# Shaping a nanobody against a DUF3558 domain-containing protein

The surface covered by this nanobody consisted mostly of β-strands, together with their adjoining loops, on a DUF3558 domain-containing protein from Pseudonocardiaceae. All structures and outcomes here were computed, so they are plausible predictions that no experiment has checked.

Target sequence: MLTSAERSTAGLTSVGEPKAIGSARTCDWTEPGTFGLAISVDESKGLADLRTEKKTARQVKVGAREALKVADPKADDGTCAVLLGAGESASVQIDVSNTNFTGTEAACARADKVAGLVEPKLP

Starting nanobody: QVQLQESGGGLVQPGGSLRLSCAASGDLFGIFAVGWYRQAPGHQRELVAVKIGLVMTIYTESVKGRFTISRDNARKMVYLQMNSLKPEDTAVYYCNARRRFYSPDDPGEYEYWGQGTQVTVSS

Predicted structure:
């Protein structure tokens, strides 16, 4: 999912752990004492097919690509996701969780950085 | 460690509805996927629904449109709303959670299972 240079840019110290969950393929990282990251790909659901809560989701752009950001800054629970379409029938979720369950703004900043590394790899 | 406790199973007529609940407790940091699996007599345990991170949901084909997985992070609950139930949905339903590796050198993925709750659909 990410090259060694991209992992370093994202603040990751490991290769990541690949997993398959149903139709999704995910790679996850834990950075002890700081954050966890998961990048998940579902080749059977495009961005429009993903269900999001309207009050926590907003449209954003990653480069020129339309994307969704899902976070609740008022709750400040340290979680943030960026959702990218990969063509009309596939999607990618970048999901960040801080270890202290706070700092949603920081989680979103990391999710944005990772999304920037992933977006150029998508069709 | 993570503990999962299911509830809400029972006997229901075809076409009926049930809502399964799963209460999670313990060290919930790093839980990146939660879901429901089921096992009917004489069959292997199969995926029913999984929620990966904040948004991405995956359903086995036979339940799409009838079942909905949801998660309430504040209450540490996972739900499975089951509508339009059919006799073939009869099974023991298990709540499942997957944790990110706590260390890159950990050889195993951490999965946690509840004890199961019986769902019986019969006329």
């Amino acid at each position: 999912m990410l090259t060694s240079a991209e992992r370093s840019t994202a603040g990751l110290t490991s290769v990541g752990e690949p997993k398959a969950i149903g139709s999704a393929r995910t790679c996850d990282w834990t950075e002890p004492g700081t954050f966890g990251l998961a990048i998940s790909v579902d080749e059977s659901k495009g961005l429009a097919d993903l269900r999001t809560e309207k009050k926590t989701a907003r449209q954003v752009k990653v480069g020129a690509r339309e994307a969704l950001k899902v976070a609740d800054p008022k709750a400040d629970d340290g979680t943030c996701a960026v959702l990218l379409g990969a063509g009309e029938s596939a999607s990618v979720q970048i999901d960040v969780s801080n270890t202290n369950f706070t700092g949603t703004e920081a989680a979103c900043a990391r999710a944005d950085k990772v999304a920037g590394l992933v977006e150029p790899k998508l069709p | 460690q993570v503990q999962l406790q299911e509830s809400g199973g029972g006997l229901v007529q075809p076409g009926g509805s049930l809502r399964l609940s799963c209460a999670a407790s313990g060290d919930l940091f790093g839980i990146f996927a939660v879901g429901w699996y089921r096992q009917a007599p004489g069959h292997q345990r199969e995926l029913v629904a999984v929620k990966i991170g904040l948004v991405m949901t995956i359903y086995t084909e036979s339940v799409k449109g009838r079942f909905t997985i949801s998660r309430d992070n504040a209450r540490k609950m996972v739900y499975l709303q089951m509508n339009s139930l059919k006799p073939e949905d009869t099974a023991v339903y298990y709540c499942n959670a997957r944790r990110r590796f706590y260390s890159p050198d950990d050889p195993g993925e951490y999965e946690y299972w509840g004890q199961g709750t019986q769902v019986t659909v019969s006329s």

Residues are numbered sequentially along each chain, without an antibody numbering scheme. Each step mutated the reference, meaning the best design so far, and was compared with it.

## Step 1: R100G and F101Y

Together, the CDR3 mutations R100G and F101Y were predicted to boost binding, and both entered the reference. The starting nanobody had no reliable placement on the target. Now G100 and Y101 made backbone hydrogen bonds to target T30, while Y101 made another to target D28 and packed against target S14 and E17. Glycine's flexibility may have let the loop approach the strand, but neither mutation was tested alone.

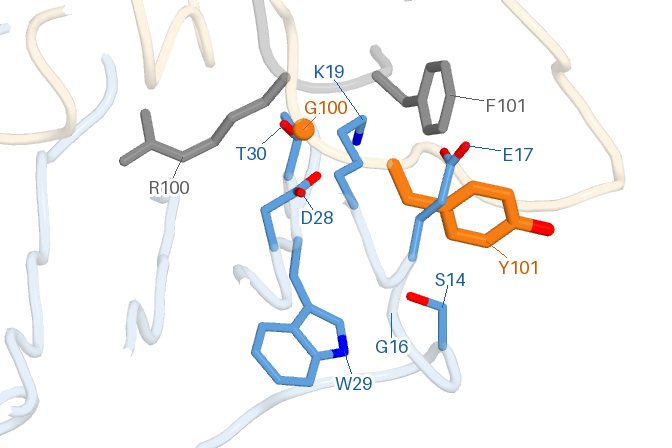
R100G and F101Y, with old side chains in gray and new in orange, near target S14, E17, D28 and T30 in blue. These views use one predicted model apiece and draw its polar contacts as dashes; a bond that most other predictions lack is treated as absent in the text.

## Step 2: M56S

M56S, in CDR2, was far inferior by the score. M56 had packed against target S40, D42 and Q93, with a backbone hydrogen bond to Q93. The variant could not be placed confidently, perhaps because serine was too short to supply that packing.

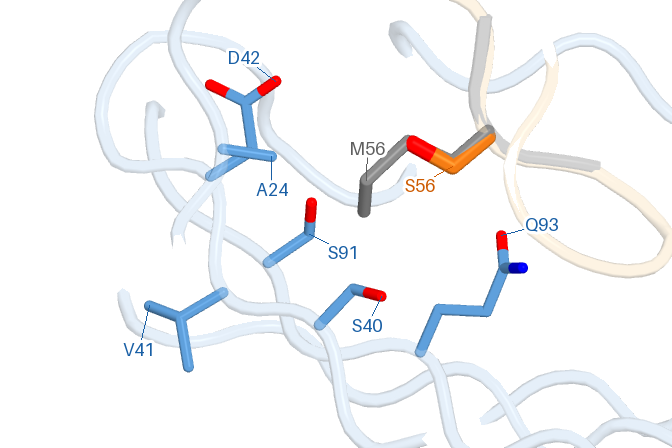
M56S beside target S40, D42 and Q93.

## Step 3: V55H

The CDR2 mutation V55H was predicted to diminish binding greatly. Valine had rested against target T52, V70 and L83 and made a backbone hydrogen bond to target Q93. No dependable pose emerged with histidine, whose larger, polar ring probably suited this mostly hydrophobic patch poorly.

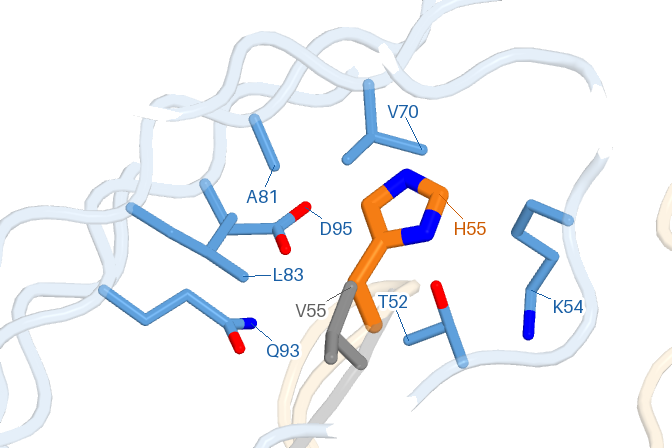
V55H among target T52, V70, L83 and Q93.

## Step 4: T57P

With T57P in CDR2, predicted binding fell sharply. T57 had formed a backbone hydrogen bond to target K45, whereas the variant's position was uncertain. Proline restricts the backbone and lacks an amide hydrogen, either of which could have disturbed this segment.

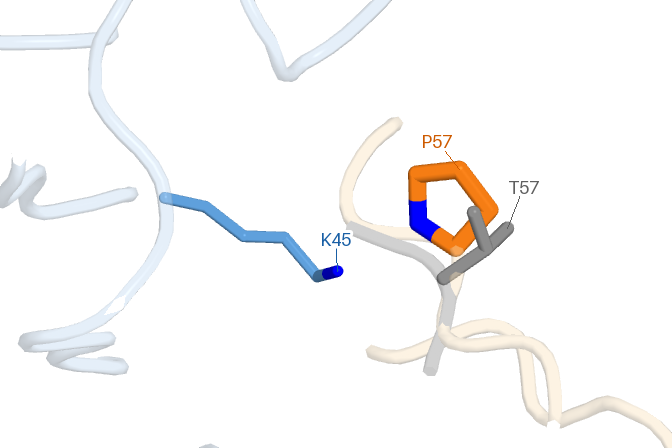
T57P next to target K45.

## Step 5: M56Q

M56Q was inferior by the score. Methionine's contacts with target S40, D42 and Q93 gave way to an unresolved interface. Glutamine is similar in length but more polar, which suggested that reach alone was insufficient here.

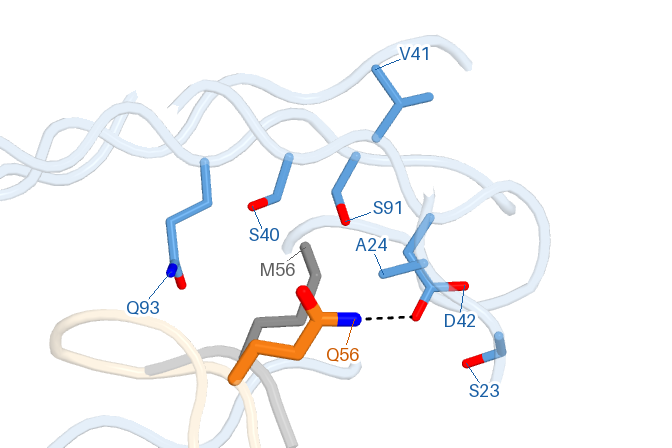
M56Q with target S40, D42, S91 and Q93.

## Step 6: F29R and T57M

Pairing F29R in CDR1 with T57M in CDR2 was predicted to diminish binding. F29 had packed against target T30, F35 and T99, and T57 had bonded to target K45, but the variant had no trustworthy pose. Exchanging an aromatic ring for a charge may have been costly, although T57M could also have contributed.

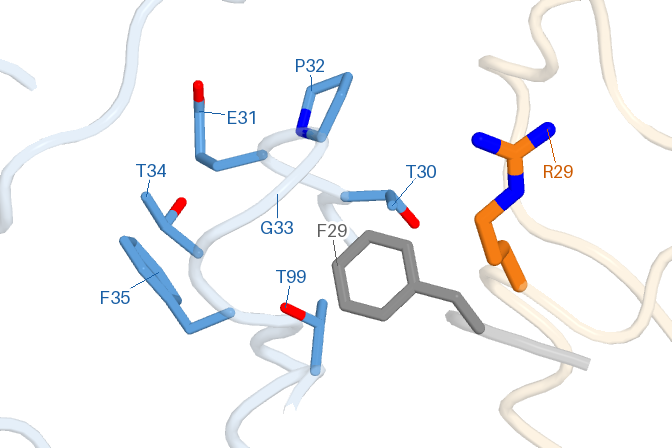
F29R near target T30, F35 and T99.

## Step 7: M56T and Y102Q

By the score, M56T combined with the CDR3 mutation Y102Q was inferior. In the reference, M56 lay against target S40, D42 and Q93, and Y102 against target T30 and P32. The variant's contacts could not be assigned. The result fitted a preference for methionine at 56 without isolating it.

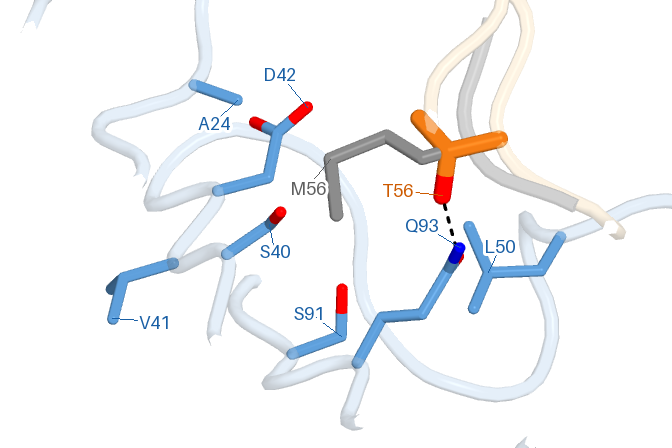
M56T alongside target S40, D42 and Q93.

## Step 8: F29S and I52V

F29S with the CDR2 mutation I52V diminished predicted binding. F29 had covered target T30, F35 and T99, while I52 had packed against target I21 and made a backbone hydrogen bond to target Q93. Both mutations removed nonpolar surface, so either might explain why no clear pose remained.

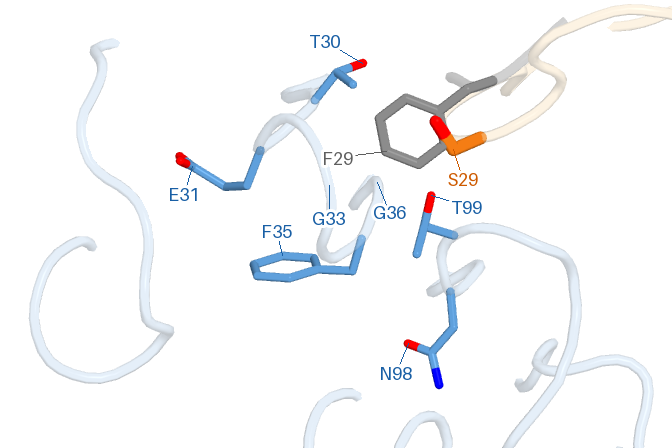
F29S beside target T30, F35 and T99.

## Step 9: L54F

L54F, in CDR2, proved inferior by the score. Leucine had fitted against target T79, C80 and A81, with a backbone hydrogen bond to target D95. Phenylalanine kept the position hydrophobic yet left the placement uncertain, suggesting that size or shape mattered too.

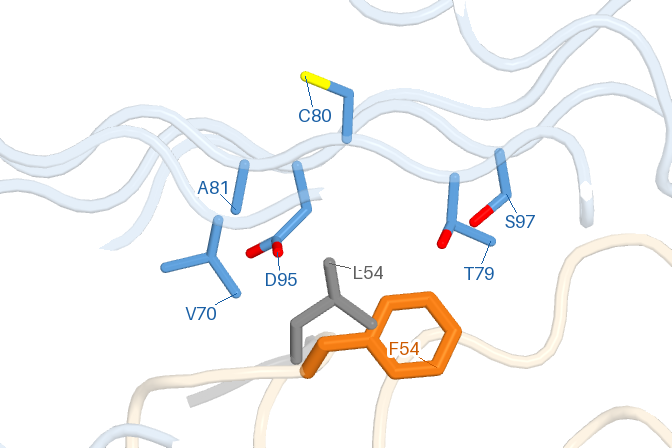
L54F near target T79, C80, A81 and D95.

## Step 10: I52D

I52D was predicted to diminish binding severely. Isoleucine had supplied a hydrophobic partner for target I21 and a backbone hydrogen bond to target Q93. Aspartate yielded no reliable complex, plausibly because burying a charge against a nonpolar side chain is costly.

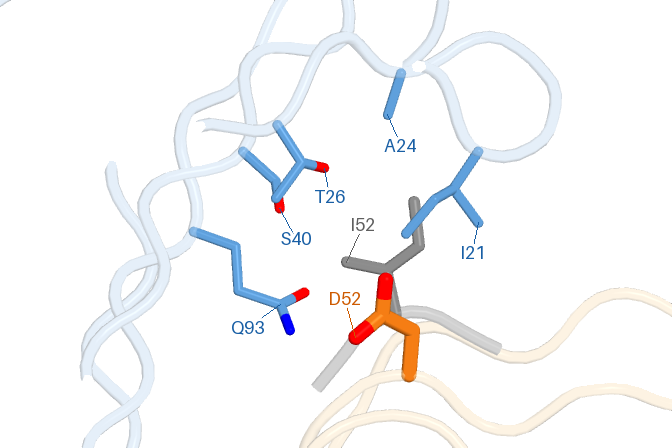
I52D with target I21, T26 and Q93.

## Step 11: I58G and Y101F

The combination of I58G in CDR2 and Y101F in CDR3 was far inferior by the score. I58 had packed against target A24, while Y101 had contacted target S14, E17, D28 and T30. The variant lacked a convincing pose, and the loss of the isoleucine side chain could not be separated from that of the tyrosine hydroxyl.

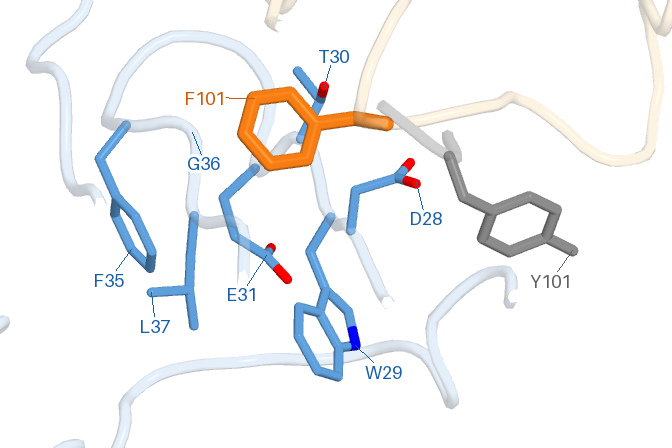
Y101F, laid onto the earlier design's pose, near target D28, W29 and T30.

## Step 12: I58K

A large drop in predicted binding followed I58K, leaving the step 1 design as the reference. Isoleucine's contact with target A24 gave way to an ill-defined interface. A flexible, charged lysine was probably a poor partner for that alanine's methyl group.

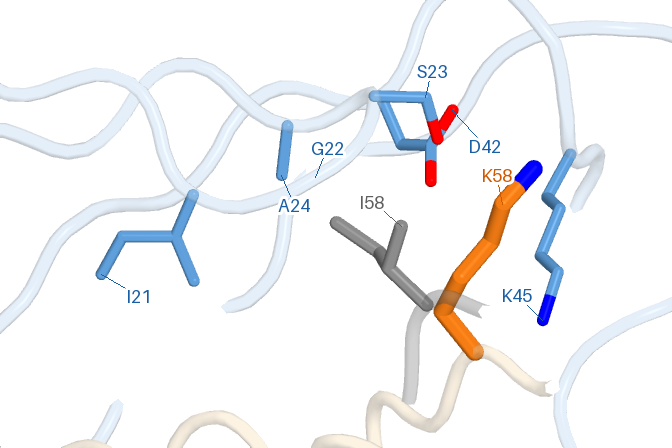
I58K near target A24, D42 and K45.

## Step 13: A33I

A33I, in CDR1, was predicted to boost binding greatly and joined the reference. Alanine had only grazed target I21, whereas isoleucine packed against both I21 and target T26, apparently filling spare room.

Elsewhere, binder L28 gained packing against target F101, binder F32 met target D95, and binder F29 formed a backbone hydrogen bond to target S97. Binder R98 lost its contact with target I21, and binder Y101 lost a backbone hydrogen bond to target D28. The benefit may therefore have included a wider adjustment of the interface.

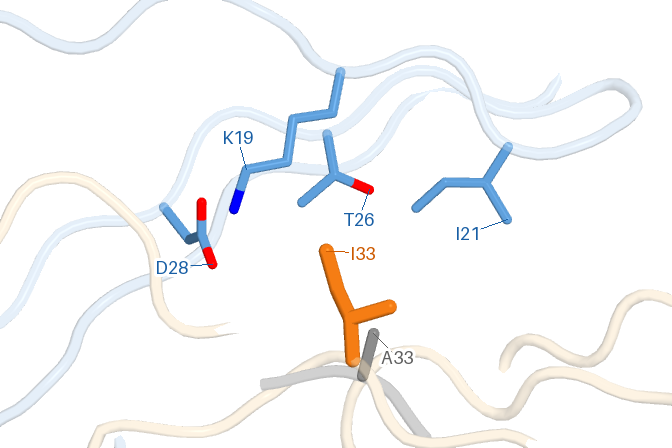
A33I beside target K19, I21, T26 and D28.

## Step 14: Y102L

Y102L left predicted binding essentially unchanged and was not retained. In this reference, tyrosine merely brushed target T30 and P32. Leucine packed against T30, but the closer contact brought no evident advantage.

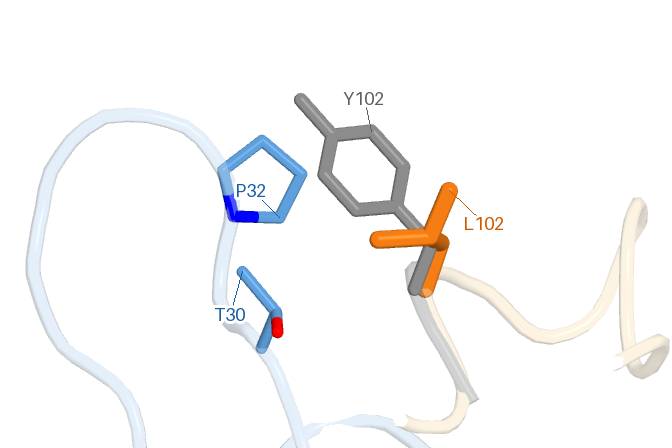
Y102L next to target T30 and P32.

## Step 15: Y102S

Y102S was superior by the score and was carried forward. Serine replaced tyrosine's glancing contacts at target T30 and P32 with packing against T30, and binder R99 gained a backbone hydrogen bond to target K19. Since leucine had also reached T30, the advantage may have come from a small residue letting CDR3 settle into that additional bond.

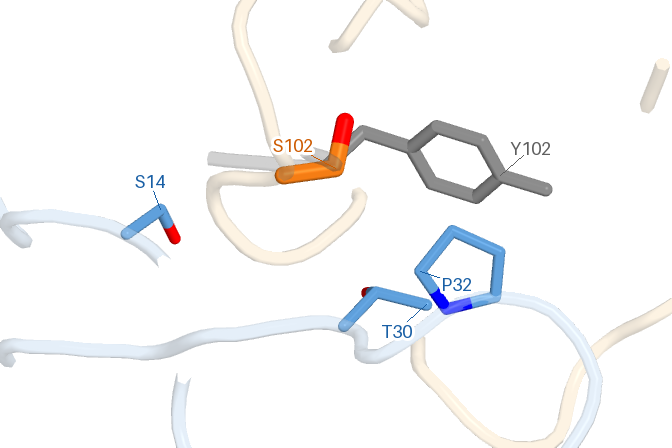
Y102S with target S14, T30 and P32.

## The design with A33I, R100G, F101Y and Y102S

The step 15 design was the best overall, far superior to the start by the score, with a confidently modelled interface.

Final nanobody: QVQLQESGGGLVQPGGSLRLSCAASGDLFGIFIVGWYRQAPGHQRELVAVKIGLVMTIYTESVKGRFTISRDNARKMVYLQMNSLKPEDTAVYYCNARRGYSSPDDPGEYEYWGQGTQVTVSS

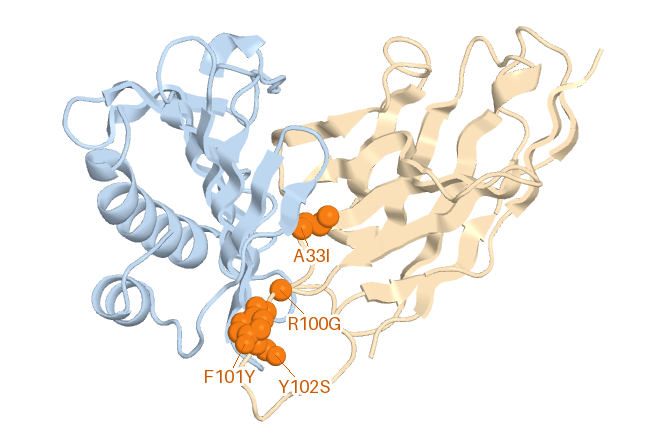
The final complex, with the target pale blue, the nanobody pale orange and side chains that differ from the start as orange spheres.

## What this target wants from a binder

The predictions favored nonpolar packing supported by backbone hydrogen bonds. In CDR2, that meant aliphatic I52, L54 and V55 and flexible M56, bonded to target Q93 and D95, with T57 bonded to target K45 and I58 retained. In CDR1, aromatic F29 and F32 spread across the strands, while branched I33 joined binder V50 and I52 around target I21. In CDR3, the favored combination was G100, Y101 and a small S102 along target T30.

The predictions argued against polar replacements at binder positions 55 and 56, aspartate at 52, lysine at 58, phenylalanine at 54 and proline at 57. Replacing F29 also looked unfavorable, although that evidence came only from paired mutations.